User: The target is a bacterial OB-fold domain-containing protein from a Gammaproteobacteria bacterium: MNLKPSLITFILAACFSGNVLAQYTGPTTGQMHHLKEILEDSKDEQQVRIKGYLIEKTGDETYLFESDNHVISVEIEQEDFPRQEFNETHLIEITGEVDRDKGEQPEIEVDSITIVK

The starting binder is a nanobody, numbered sequentially along its chain: QVQLVESGGGLVQAGGSLRLSCAASGFILSDNVVWWYRQAPGKEREWVAAINSGGGYTWYADSVKGRFTISRDNAKNTVYLQMNSLKPEDTAVYYCNVRIYSLDSPIRHYWGQGTQVTVSA

The two are predicted to dock like this:
């Protein structure tokens, strides 16, 4: 069996300078990472962290976010956009909480956006 | 092998209705989000509606809310756009679009050839 060792020894260094912002030092649980599960199984205020694409702006602060063949409406306040410009071709990672109102489709209230590439 | 074909366009008077179809071959449409777009001559393409792959969630541009309905028929591997109360400003070529997301590949966009909708006053 021939494994290519070209893997990635690259990085690691990156790490984590500045990761000490939070006071909690143990594991973080309850965060969902996949949009299919968020749509099917999440409850109101469920924490999320997911990668995907902003595809269309649908209102003043609302957009459609697509991840892994699924879409959800997201609300993003203007101050939460990164200073670096991006568009629908850029992979981003969002964090936020699920908003489930009765009789309405679920949405994500976005807290942060990171451009992944 | 993968193909999308729109149909159902035509000429209709204002206030009339049309139903567009987006039929897929070479893949299972119900596993994908389906997007409808339209483009009038000399204008940028604009988004119209979308339907999620899973539980039937749908979204509409403000200009068509309450008049257009997107739906799917999984047995026919087809998505529909029912257009009611048509206005002259709905005149455009209508396209359906599917994006195929893969972990290690660029996202692939599949578009149909489009179907012309013309709404006369």
């Amino acid at each position: 069996m021939n494994l290519k060792p070209s893997l990635i020894t690259f990085i690691l260094a990156a790490c984590f300078s500045g990761n000490v912002l939070a006071q909690y030092t143990g594991p973080t649980t309850g965060q969902m990472h996949h949009l299919k599960e968020i749509l099917e199984d999440s409850k109101d205020e469920q924490q999320v962290r997911i990668k995907g694409y902003l595809i269309e702006k649908t209102g003043d602060e609302t957009y459609l976010f697509e991840s892994d063949n699924h879409v959800i409406s997201v609300e993003i306040e203007q101050e939460d956009f990164p200073r670096q410009e991006f568009n629908e071709t850029h992979l981003i990672e969002i964090t936020g909480e699920v908003d489930r109102d009765k009789g309405e489709q679920p949405e994500i209230e976005v807290d942060s956006i990171t451009i992944v590439k | 092998q993968v193909q999308l074909v729109e149909s159902g366009g035509g000429l209709v008077q204002a206030g009339g209705s049309l139903r567009l179809s987006c039929a897929a071959s070479g893949f299972i449409l119900s596993d994908n989000v389906v997007w409808w777009y339209r483009q009038a001559p000399g204008k940028e393409r604009e988004w119209v509606a979308a339907i999620n792959s899973g539980g039937g969630y749908t979204w509409y541009a403000d200009s068509v809310k309450g008049r257009f309905t997107i739906s799917r028929d999984n047995a026919k591997n087809t998505v529909y756009l029912q257009m009611n109360s048509l206005k002259p400003e709905d005149t455009a070529v209508y396209y359906c679009n599917v994006r195929i997301y893969s972990l290690d590949s660029p996202i692939r966009h599949y578009w149909g050839q489009g179907t012309q909708v013309t709404v006369s006053a």

Expert: All structures and binding effects discussed here are computed predictions, not laboratory measurements.

User: Suppose R99W is introduced into the binder. What happens to its binding?

Expert: It is predicted to weaken greatly. In CDR3, R99 lies against target I55 and forms a salt bridge with target E66. Tryptophan keeps I55 and reaches target E88, but gives up E66. Losing that charge pairing is the likely cost.

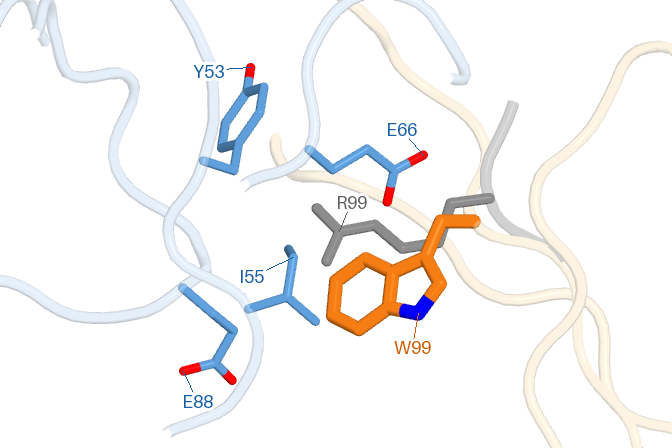
R99W near target I55, E66 and E88, with the old side chain gray, the new one orange and target residues blue. Here and below, any dashes link polar atoms that lie close in one sampled model; a bond that most other predictions lack is treated as absent in the text.

User: Quick check on V33Y/Y57T: gain, loss, or wash?

Expert: A large predicted loss. Binder V33 sits against target N69, H70 and V71, and binder Y57 against target L39, Q105 and P106. The variant cannot be placed reliably, so its contacts are unknown. Tyrosine may be too bulky at 33, but the mutations are not separated.

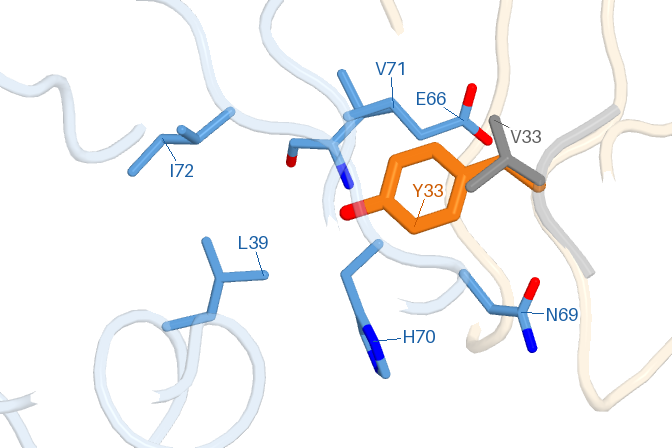
V33Y, overlaid on the earlier design's pose, near target N69, H70 and V71.

User: Should W59I be considered a downgrade from the running best?

Expert: No, essentially a lateral move in the predictions. Isoleucine keeps this CDR2 position's contacts with target L64 and V71 and adds I72, so a smaller hydrophobic side chain seems sufficient. The starting design remains the running best.

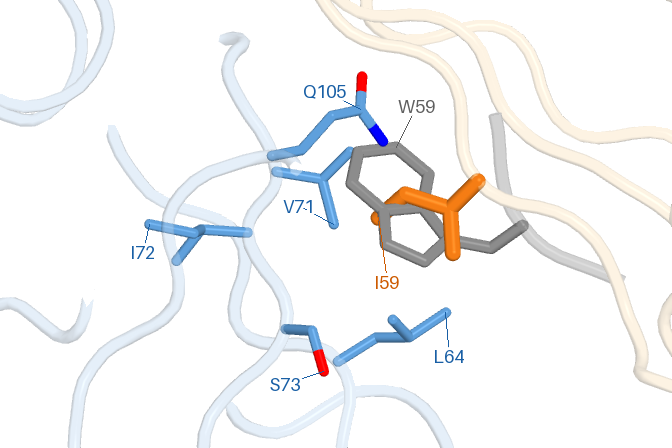
W59I beside target L64, V71 and I72.

User: What would V33A/G54V do to binding?

Expert: It is expected to improve, making this the running best. In CDR1, A33 still touches target V71 and forms a backbone-to-backbone hydrogen bond with target N69. In CDR2, V54 reaches target L39 and E40, where glycine had no stable partner. Binder N32 and W35 gain hydrogen bonds to target N69 and E66 respectively, while binder Y37 loses one to target E56. A closer CDR1 fit and the added packing may both help.

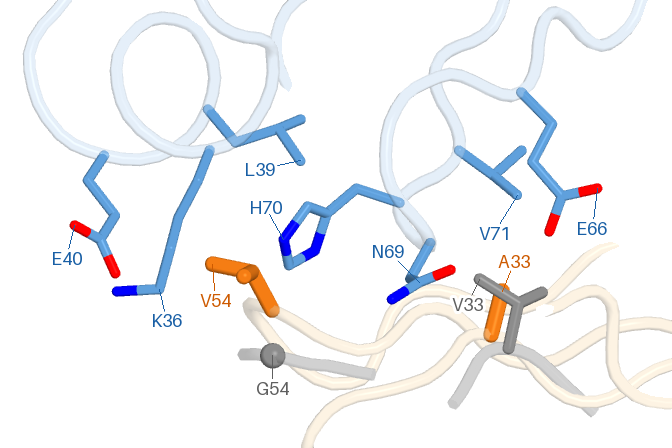
V33A/G54V with target L39, E40, N69 and V71.

User: Is Y57A a gain, a loss, or a wash?

Expert: A predicted wash, and it is not kept. Alanine touches target Q105 as tyrosine does. The backbone of binder G55 gains a hydrogen bond to Q105, while binder V54 loses target L39. The ring appears dispensable.

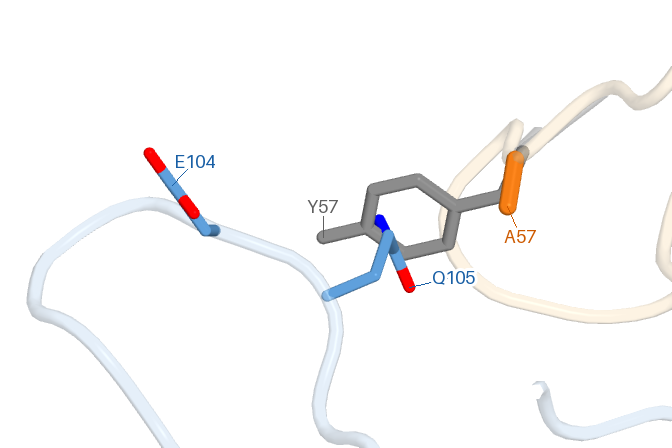
Y57A near target E104 and Q105.

User: Is N52D/V54G a step down from the running best?

Expert: No, predicted binding is about level, so the running best stands. In CDR2, D52 retains asparagine's hydrogen bond to the target V71 backbone and rests against target H70. Glycine at 54 gives up target L39 and E40, and binder N32 loses target N69. Gains and losses may be cancelling.

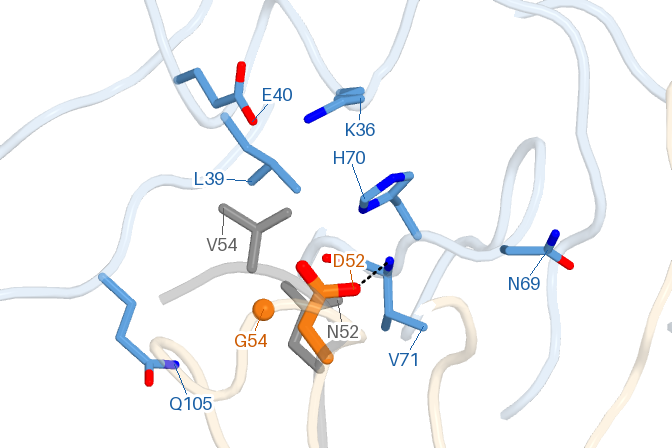
N52D/V54G with target L39, E40, H70 and V71.

User: Suppose the binder carries Y57D/Y101F. What happens?

Expert: Little change is predicted, and neither mutation is kept. Binder D57 still touches target Q105. In CDR3, F101 preserves the contacts with target Y53, E66 and D68 and the hydrogen bond from its own backbone to target N69. The tyrosine hydroxyl seems unnecessary in this design.

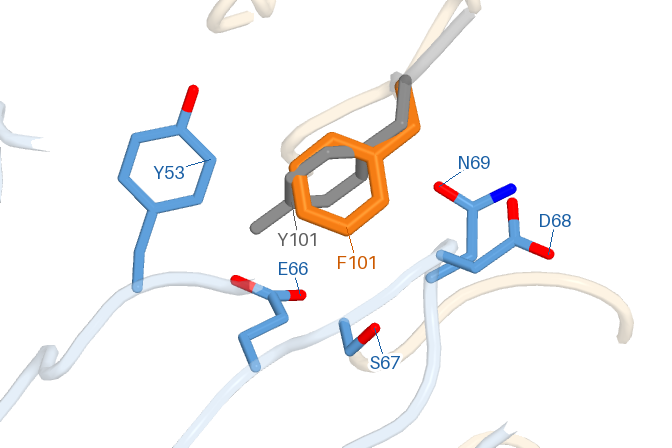
Y101F beside target Y53, E66, D68 and N69.

User: And L29F/Y101W: gain, loss, or wash?

Expert: A wash in the predictions, leaving the running best unchanged. Binder position 29 has no lasting contact either way. W101 keeps target Y53 and extends to G52 and L91, but leaves E66. Binder N32 and W35 also lose their hydrogen bonds to the target, perhaps offsetting the larger ring's reach.

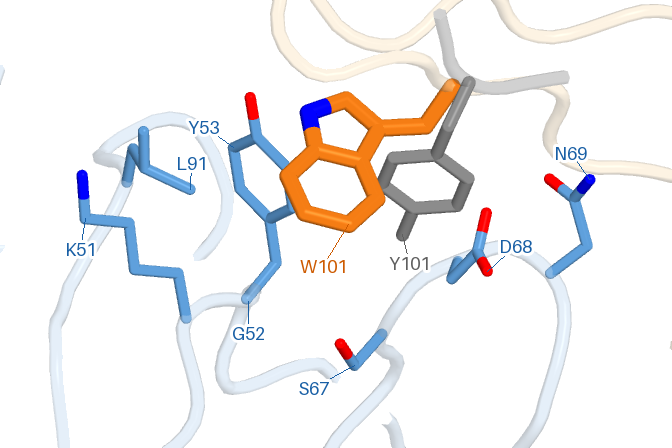
Y101W among target G52, Y53, D68 and L91.

User: Would A33V/S53T count as a downgrade?

Expert: Yes, a predicted downgrade. Binder T53 keeps serine's hydrogen bond and packing with target H70. However, V33 loses the backbone bond to target N69, and binder N32 and Y101 lose their bonds to it too. Valine plausibly disturbs this network, though threonine may share the blame.

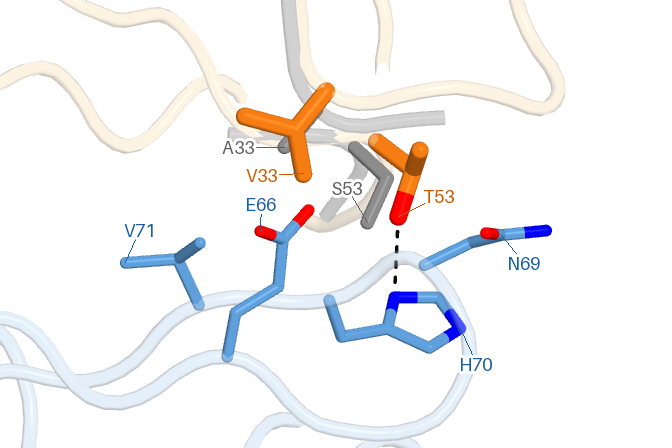
A33V/S53T near target N69, H70 and V71.

User: If N52M is introduced, how does binding respond?

Expert: It is expected to weaken sharply. Methionine touches target L39 and V71, but cannot reproduce asparagine's hydrogen bond to the V71 backbone. Binder W59 also slips off V71. Hydrophobic contact seems a poor substitute for a polar partner at this target strand.

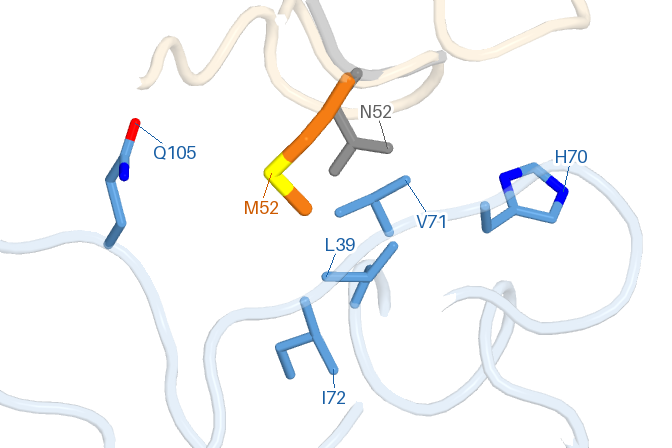
N52M beside target L39, H70 and V71.

User: Quick check on W59T/I107V: gain, loss, or wash?

Expert: A large computed loss. Binder W59 spans target L64, V71 and Q105, whereas threonine reaches only L64. In CDR3, V107 loses isoleucine's contact with target Y53, and binder N32 also parts from target N69. Thinner packing at two sites could explain this, but neither mutation is isolated.

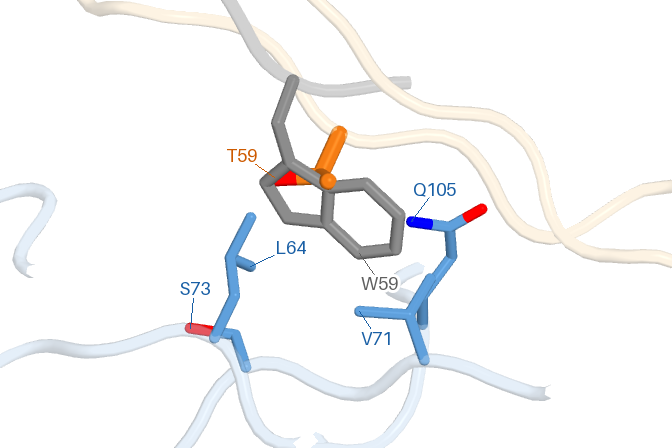
W59T with target L64, V71 and Q105.

User: Should S53L be considered a downgrade?

Expert: Yes, modelled binding is weaker. Leucine still lies against target H70 but lacks the hydroxyl that hydrogen-bonds to it, and binder N32 loses target N69. A small polar side chain probably suits this CDR2 position better.

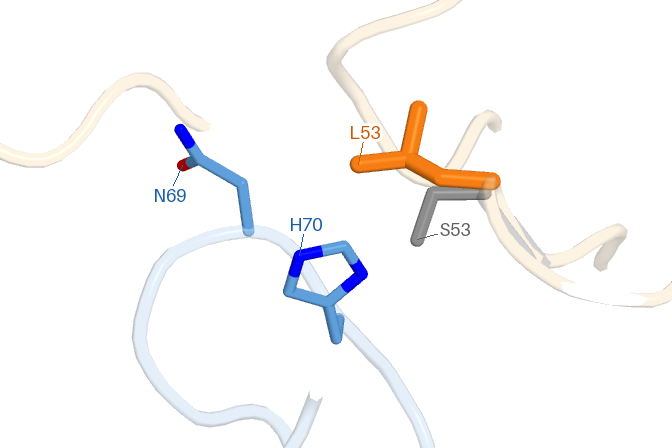
S53L near target N69 and H70.

User: What happens to binding with W35H/Y101R?

Expert: It is predicted to weaken. Binder W35 covers target I55, L64, E66 and V71 and hydrogen-bonds to E66, while histidine only grazes I55 and L64. Binder R101 keeps target Y53 and the backbone bond to target N69, and adds a salt bridge with E66. That bridge apparently cannot offset the lost packing, though both mutations may matter.

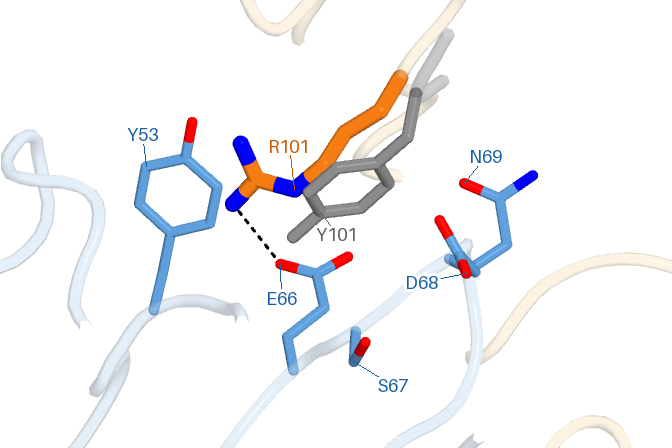
Y101R beside target Y53, E66 and N69.

User: N52D on its own: gain, loss, or wash?

Expert: A predicted gain, and it joins the running best. Aspartate keeps the bond to the target V71 backbone and adds packing and a hydrogen bond with target H70, a natural partner for a carboxylate. This seems to outweigh binder N32 losing its bond to target N69. The variant differs from N52D/V54G only at 54, suggesting that valine contributes too.

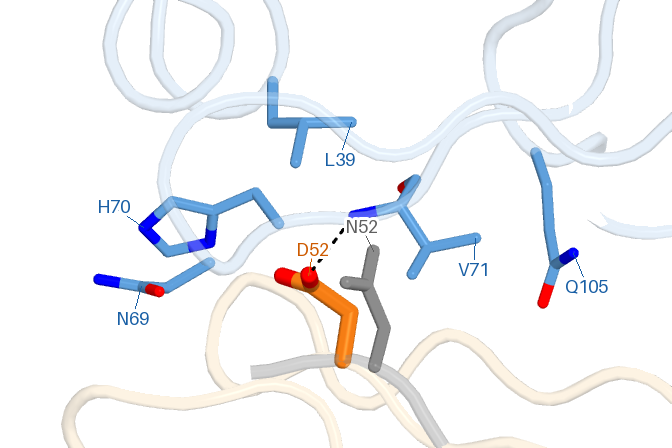
N52D with target H70 and V71.

User: Is I107P/H109Q a downgrade from that running best?

Expert: No, a predicted upgrade, and both mutations carry forward. Binder P107 touches target Y53 as isoleucine does, and position 109 has no persistent contact before or after. Elsewhere, binder Y101 gains packing and a hydrogen bond with target E66, and binder A33 regains target V71. Proline might steady CDR3, but the mutated residues' own contacts do not explain the gain.

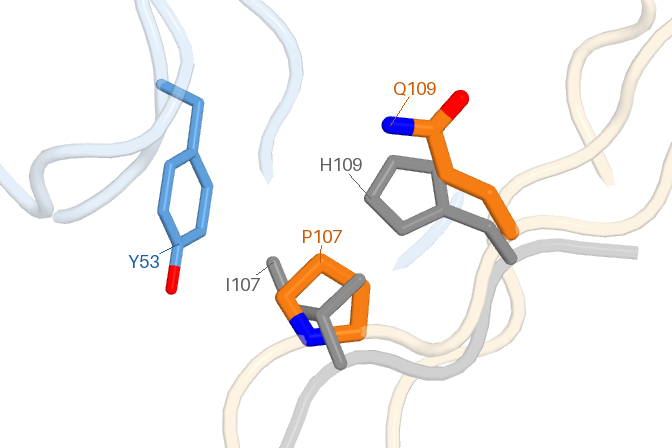
I107P/H109Q with target Y53.

User: Suppose D31L is added. What happens to binding?

Expert: Little change is expected, and it is not kept. In CDR1, D31 only brushes target N69 and H70, and leucine only brushes N69. Binder V54 loses target K36, with no evident cost. Position 31 appears peripheral.

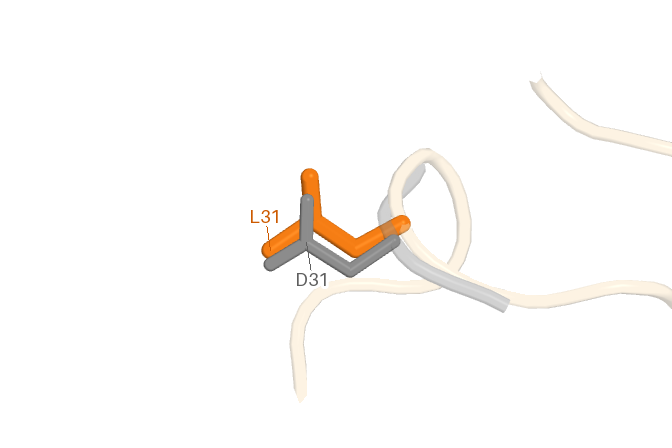
D31L, with no target residue close enough to be drawn.

User: Which design is best overall, and what does this target want from a binder?

Expert: The best carries V33A/N52D/G54V/I107P/H109Q, with a confidently modelled interface and far better predicted binding than the start: QVQLVESGGGLVQAGGSLRLSCAASGFILSDNAVWWYRQAPGKEREWVAAIDSVGGYTWYADSVKGRFTISRDNAKNTVYLQMNSLKPEDTAVYYCNVRIYSLDSPPRQYWGQGTQVTVSA

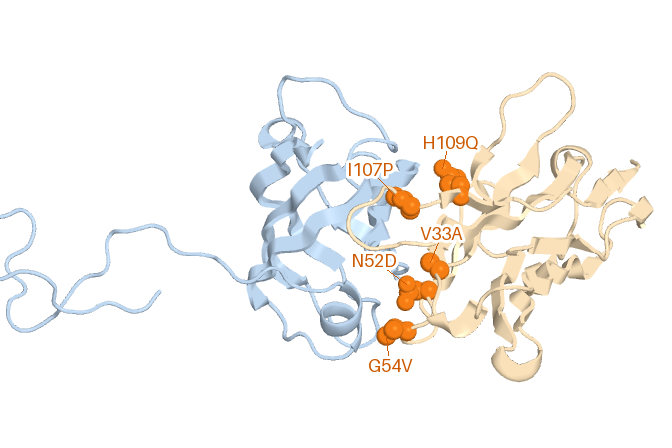
The whole final complex, with the target pale blue, the binder pale orange and side chains that differ from the start as orange spheres.

The predictions favor a close polar fit along target N69, H70 and V71. On the binder, that means a small alanine at 33 whose backbone bonds to N69, aspartate at 52 pairing with H70 and the V71 backbone, and serine at 53 bonding to H70.

Around this, they favor hydrophobic cover of target I55, L64 and V71, supplied by binder W35, the unvaried framework W47, and tryptophan or isoleucine at 59. Binder V54 adds packing against target L39 and E40, R99 supplies a positive charge for target E66, and an aromatic ring at 101 meets target Y53. Binder P107 and Q109 are favored as a pair, while positions 29, 31 and 57 appear tolerant.

The predictions argue against replacing binder R99 with tryptophan, or trading the hydrogen bonds at 52 and 53 for hydrophobic bulk. Larger residues at 33, histidine at 35 and threonine at 59 also look best avoided, though that evidence comes only from paired mutations.